# A helical minibinder against an HPr domain-containing protein

The starting design is a 68-residue minibinder that brings three helices against a largely helical face of its target, an HPr domain-containing protein. All structures and binding effects here are computed rather than measured, and they may be mistaken.

Target sequence: MQTRVLTIINEEGLHLRPAQVLANAAGQFTADIYVEVVGGGEANAKSVLGIIALGLEKGAEVKLSADGEDEEQAVAKLAELFEQGFGEQ

Starting design: SRLISAFISFFATLGYENDARMLVEEAGGDEREVYRKAQKIYKKAGLEDEEPRKGLEDLLAFMKALLN

Predicted complex (target, then binder):
Amino acid sequence: MQTRVLTIINEEGLHLRPAQVLANAAGQFTADIYVEVVGGGEANAKSVLGIIALGLEKGAEVKLSADGEDEEQAVAKLAELFEQGFGEQ
Amino acid sequence: SRLISAFISFFATLGYENDARMLVEEAGGDEREVYRKAQKIYKKAGLEDEEPRKGLEDLLAFMKALLN
Repeated sequence: MQTRVLTIINEEGLHLRPAQVLANAAGQFTADIYVEVVGGGEANAKSVLGIIALGLEKGAEVKLSADGEDEEQAVAKLAELFEQGFGEQ
Repeated sequence: SRLISAFISFFATLGYENDARMLVEEAGGDEREVYRKAQKIYKKAGLEDEEPRKGLEDLLAFMKALLN
């Protein structure tokens, strides 16, 4: 299992557009992938509605975890998307 | 449950049926938890189009009425 702590940089948080980008990218990997909010809930990273329901705002810290054959590639790709603001910067 | 069925049916019209079913399953079928998650989606999704935004508002009102 691979994990990484990341920060939301999007001004409006993970609303529908970045949530869709995250879920689409996560769906290309076979690993089980979760986003956990420090002090809050957890969502399957492959679920757009689950991600939105976390209510992630700018500055929130999340723990990204991937467990599976492609877990290293999954964490590396998804961390890059977090750092790029899912294309909204 | 009428509340859960309405939730899934609404998001199915937006192409998110599987996502909605996963969310209900994660909530253990708890209607109040599903309602709370629907409220968060309304606040955070950033639905710009009037029709889906209004539809979700109507869904929330319906779910609230069922919980009272």

The binder's F11, Y16, D19, L23 and I41 gather around target L49. Binder Y16 also hydrogen-bonds to target Q20, while binder M22 lies against target N44 and S47. Along helix 3, K37, K40 and I41 cover target A53, K44 forms a salt bridge with target E57, and A45 makes a backbone-to-backbone hydrogen bond with target L16. This design is the current lead at the outset, and every mutation is in the binder.

## 1. A45S

In complex with the target, the A45S variant is predicted to have much lower affinity. Serine keeps the backbone bond to target L16 but gives up alanine's contact with target I52. A hydroxyl is probably costly to bury between these hydrophobic side chains.

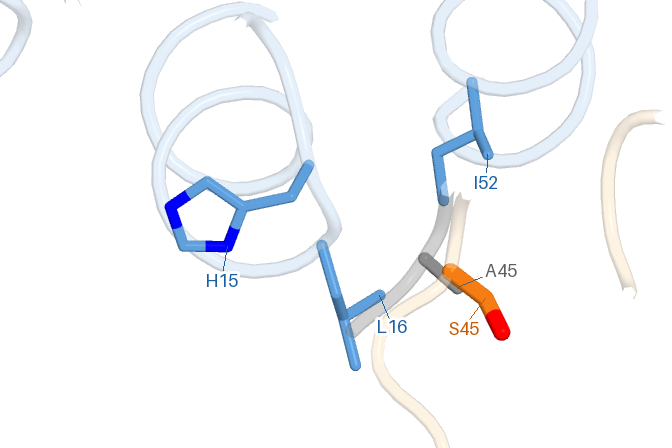
A45S beside target H15, L16 and I52, with the old side chain gray, the new one orange and target residues blue. These views use one predicted model apiece and draw its polar contacts as dashes; some don't hold up in repeat predictions, and the text doesn't count them.

## 2. L23G

The prediction for L23G is strongly affinity-reducing. The leucine on helix 2 rests against target L49, and with glycine the binder cannot be placed reliably. Glycine removes the hydrophobic side chain and tends to loosen helices, so both packing and fold may suffer.

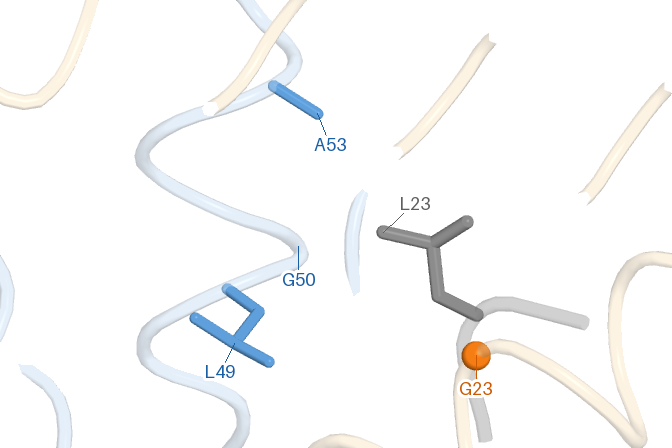
L23G with target L49, G50 and A53.

## 3. K44I

Introduced into the current lead, K44I produces a large loss in predicted binding. Lysine reaches across target G55 to pair with target E57, whereas the variant has no well-defined docking position. Isoleucine is short, branched and nonpolar, so losing the bond to the carboxylate is a plausible cause.

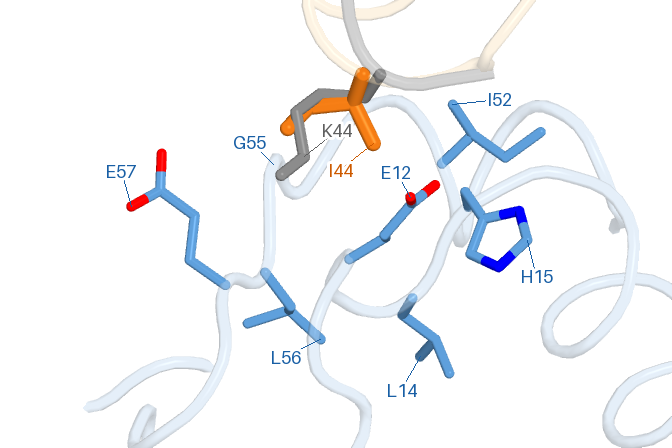
K44I among target residues including I52, G55 and E57.

## 4. F11M

Modelled engagement of the target by the F11M variant weakens. Methionine still reaches target L49 from helix 1, but the hydrogen bond between binder Y16 and target Q20 disappears. The rigid phenyl ring may brace its surroundings in a way that a flexible chain cannot.

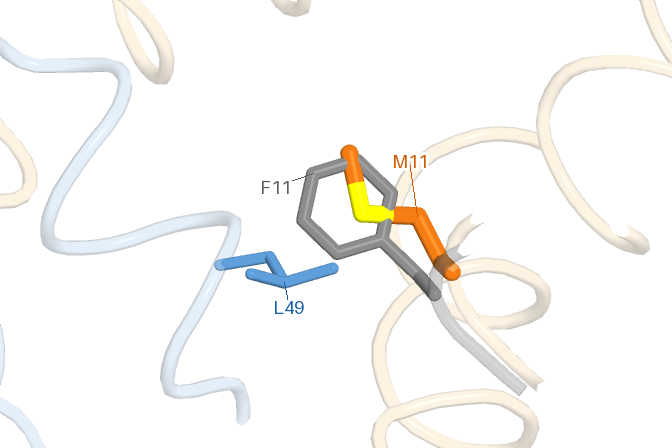
F11M with target L49.

## 5. F11V

For the bound complex, F11V is expected to reduce affinity sharply. Where phenylalanine meets target L49, valine leaves no trustworthy arrangement to inspect. Taken with methionine, this suggests that hydrophobicity alone is insufficient and that the ring's size and shape matter.

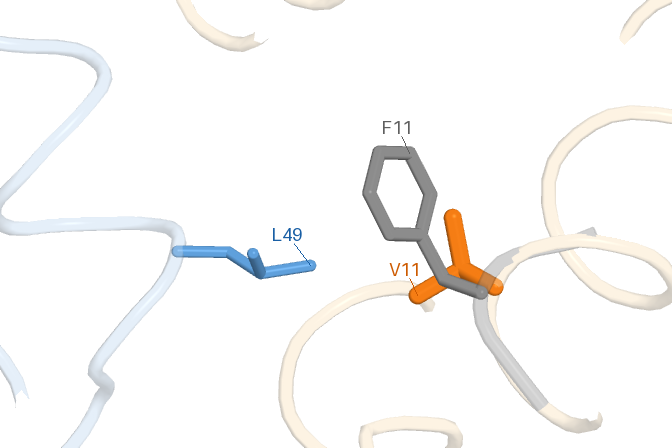
F11V with target L49.

## 6. D19L

D19L is computed to be strongly affinity-reducing. The aspartate on helix 2 sits against target S47 and L49, and the leucine variant's placement is uncertain. A target helix begins here, and the free backbone NH groups typical of such sites should suit a carboxylate far better than a hydrocarbon.

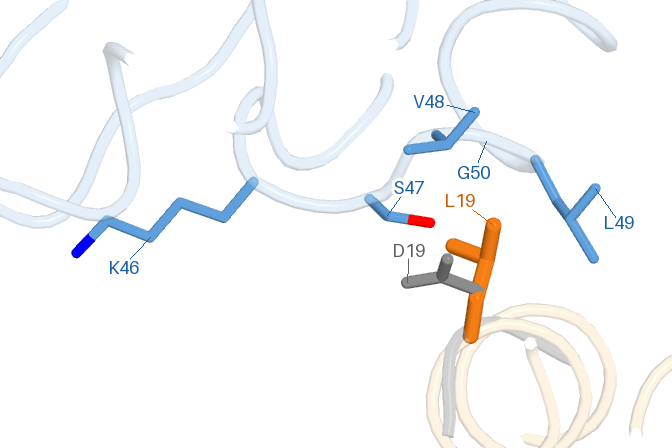
D19L, laid onto the earlier design's pose, with target K46 through G50.

## 7. L47F

Placed in the current lead, L47F produces essentially no net change in predicted binding. This loop leucine only grazes target L16, while phenylalanine settles against it, and binder K44 picks up contacts with target G13 and I52. The contacts do not explain why the extra packing brings no benefit, and the starting design remains the lead.

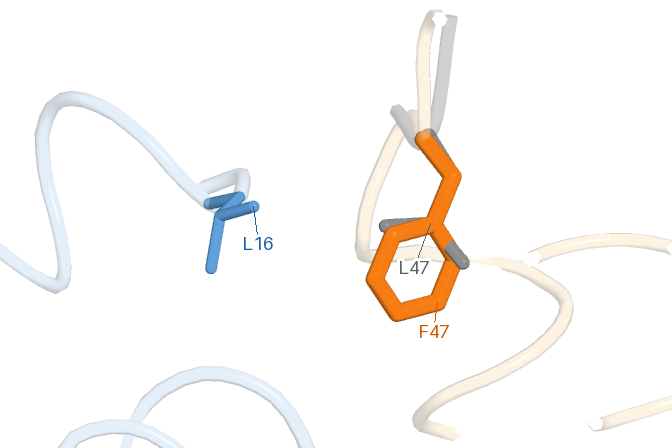
L47F with target L16.

## 8. G46K

Predicted engagement of the target by the G46K variant strengthens. Glycine, in the loop after helix 3, has no persistent contact, whereas lysine lies against target H15. Its long aliphatic stem probably extends the interface while the charged tip stays solvated. G46K is carried forward.

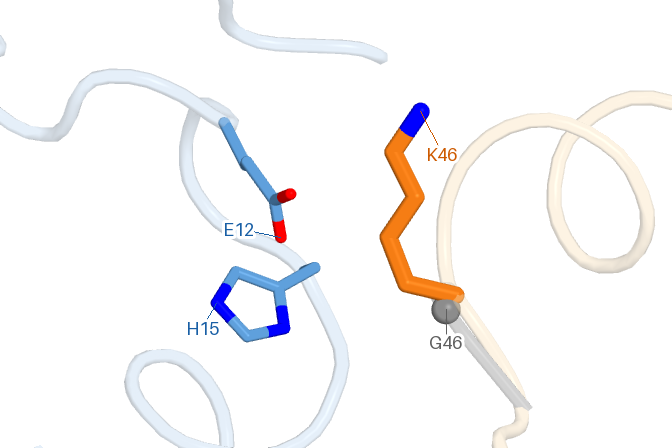
G46K with target E12 and H15.

## 9. M22E

In the modelled complex, M22E is an affinity-enhancing mutation. Methionine on helix 2 touches target N44 and S47; glutamate drops the serine contact but stays against the asparagine and hydrogen-bonds to it. Nearby, binder D19 loses its packing against target V48 and gains a hydrogen bond to the backbone of target L49. This polar patch seems to prefer hydrogen-bond acceptors, and the current lead becomes M22E/G46K.

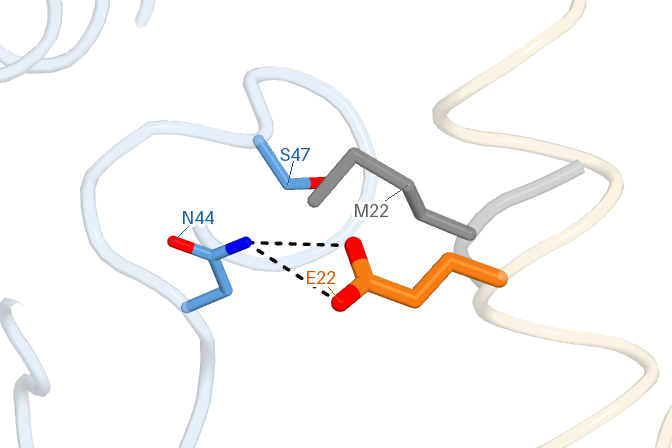
M22E with target N44 and S47.

## 10. I41N

The computed verdict on I41N is a steep fall in affinity. Isoleucine on helix 3 spans target L49, I52 and A53, and with asparagine no dependable binding mode emerges. An amide would presumably shed its water here without finding polar partners in return.

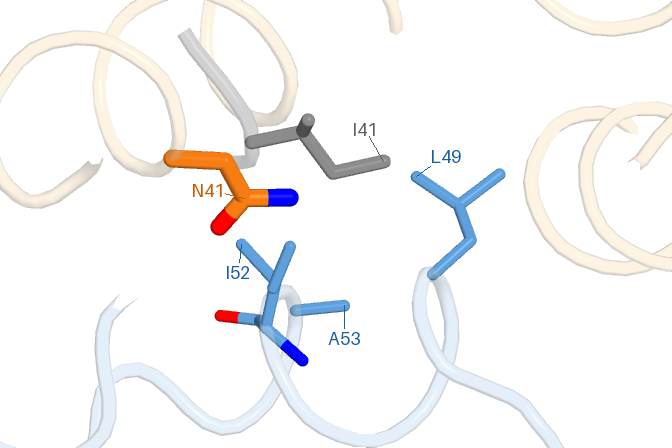
I41N with target L49, I52 and A53.

## 11. K44Y

Added to the current lead, K44Y produces a gain in predicted binding. Tyrosine lies along target G55 and E57 as lysine does, but replaces the salt bridge with a hydrogen bond to the same glutamate. The ring may cover this loop more rigidly while still offering a donor to the carboxylate. The current lead is now M22E/K44Y/G46K.

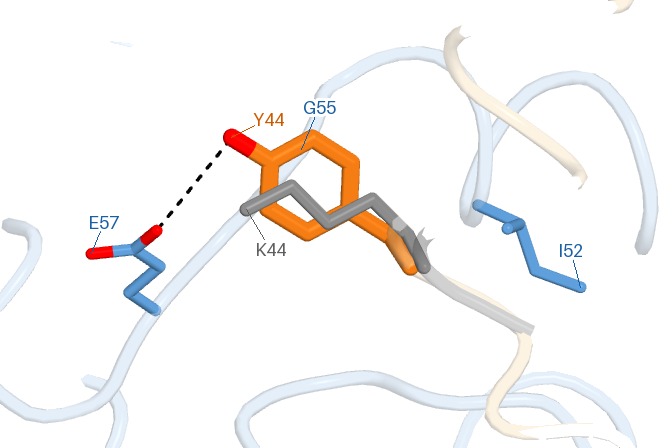
K44Y with target I52, G55 and E57.

## 12. Y16G

Engagement of the target by the Y16G variant is expected to wane. Tyrosine on helix 2 bonds to target Q20 and covers target V48 and L49, while glycine merely brushes that leucine. Binder D19 gains a hydrogen bond to target S47, apparently too little to replace both ring and hydroxyl.

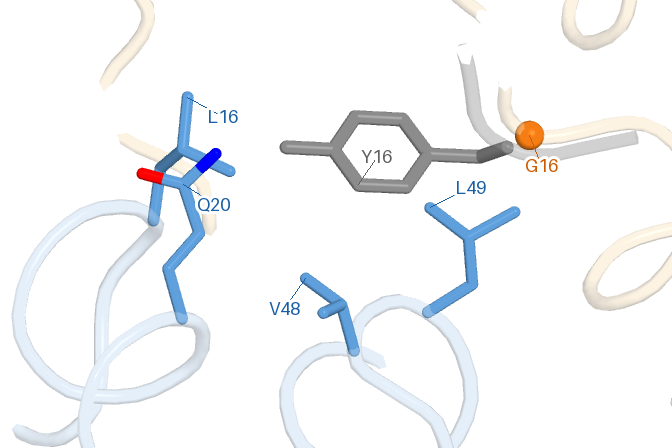
Y16G with target L16, Q20, V48 and L49.

## 13. A20R

For the binder on its target, A20R is predicted to lower affinity greatly. Both side chains make only glancing contact with target L49 from helix 2, but binder Y16 loses its bond to target Q20 as binder D19 gains one to target S47. The bulky arginine may be displacing its neighbours, although this exchange alone hardly accounts for so large a loss.

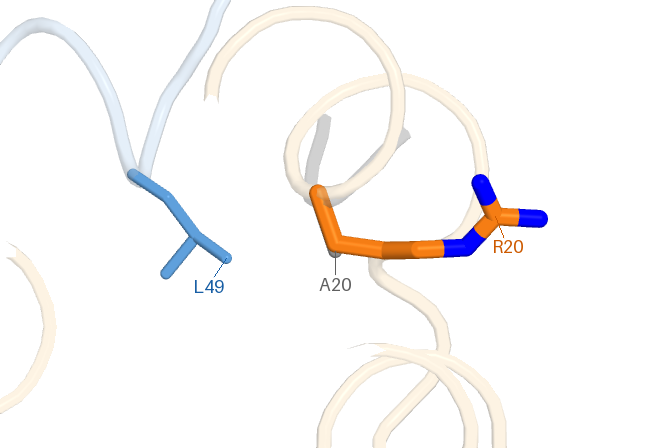
A20R with target L49.

## 14. Y44Q

Y44Q comes out as affinity-reducing in the prediction. Glutamine keeps the contact with target G55, adds target I52 and hydrogen-bonds to the backbone of target L56, but lets go of target E57. Alongside lysine, isoleucine and tyrosine, this points to a polar bond with that glutamate as the useful feature of binder position 44.

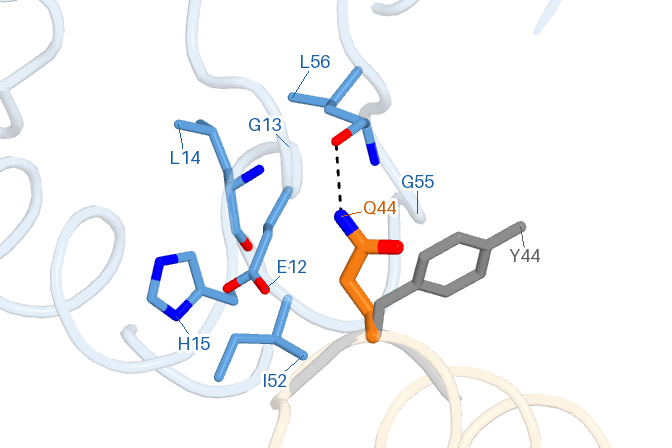
Y44Q among target residues including I52, G55 and L56.

## 15. A45R

Introduced into the current lead, A45R produces a large loss in computed binding. Arginine retains the backbone bond to target L16 and the contact with target I52, and even adds packing against that leucine, so the contacts do not explain the result. As with serine, a polar group may be unwelcome on this hydrophobic surface, here with added bulk.

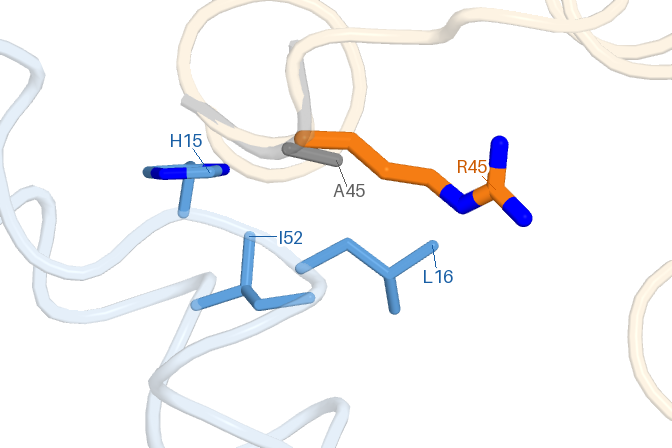
A45R with target H15, L16 and I52.

## 16. K40I

Modelled engagement of the target by the K40I variant stays about the same. Either side chain leans on target A53 from helix 3, which suggests that aliphatic carbon makes this contact and the charge adds little. The current lead keeps its lysine.

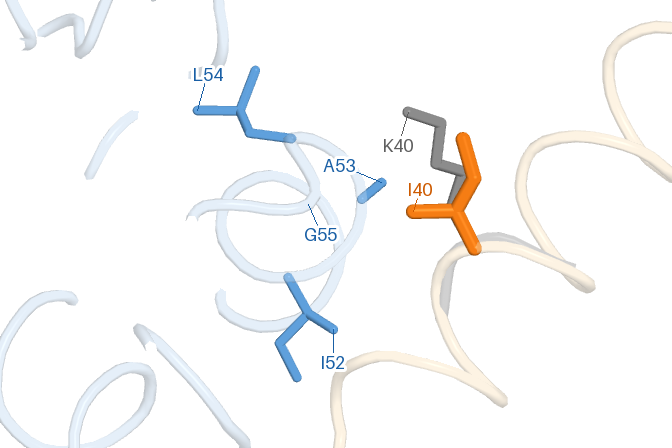
K40I with target I52, A53, L54 and G55.

## The final design and what the target asks for

The best design is M22E/K44Y/G46K. It is predicted to bind far better than the starting design, and its interface is modelled with confidence.

Final sequence: SRLISAFISFFATLGYENDARELVEEAGGDEREVYRKAQKIYKYAKLEDEEPRKGLEDLLAFMKALLN

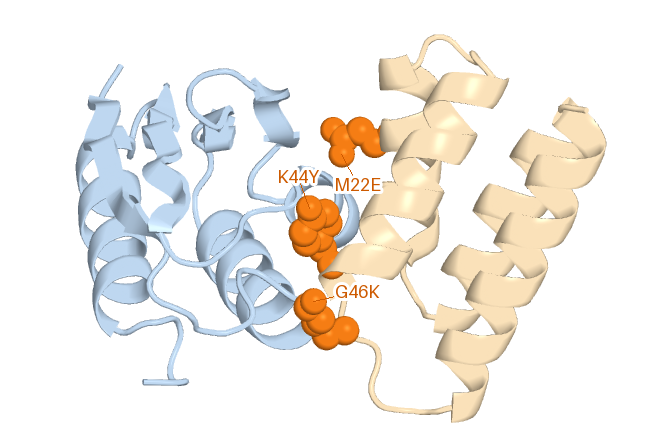
The whole final complex, with the target pale blue, the binder pale orange and the M22E/K44Y/G46K side chains as orange spheres.

The predictions favor a hydrophobic core over target L49, I52 and A53, built from an aromatic ring at binder position 11 and aliphatic side chains at 23 and 41. Binder Y16 joins this core while bonding to target Q20. Alanine is preferred at binder positions 20 and 45, the latter holding its backbone against that of target L16.

Around the core, they favor matched polar groups: binder D19 accepting hydrogen bonds from the backbone of target V48 and L49, binder E22 bonding to target N44, and binder Y44 donating to target E57. Binder K46 extends the contact surface to target H15, while binder positions 40 and 47 tolerate the hydrophobic replacements tried without clear gain.

The predictions argue against shrinking the core side chains, making binder position 41 or 45 polar, putting arginine in place of either alanine, or substituting plain hydrocarbon at binder position 19 or 44.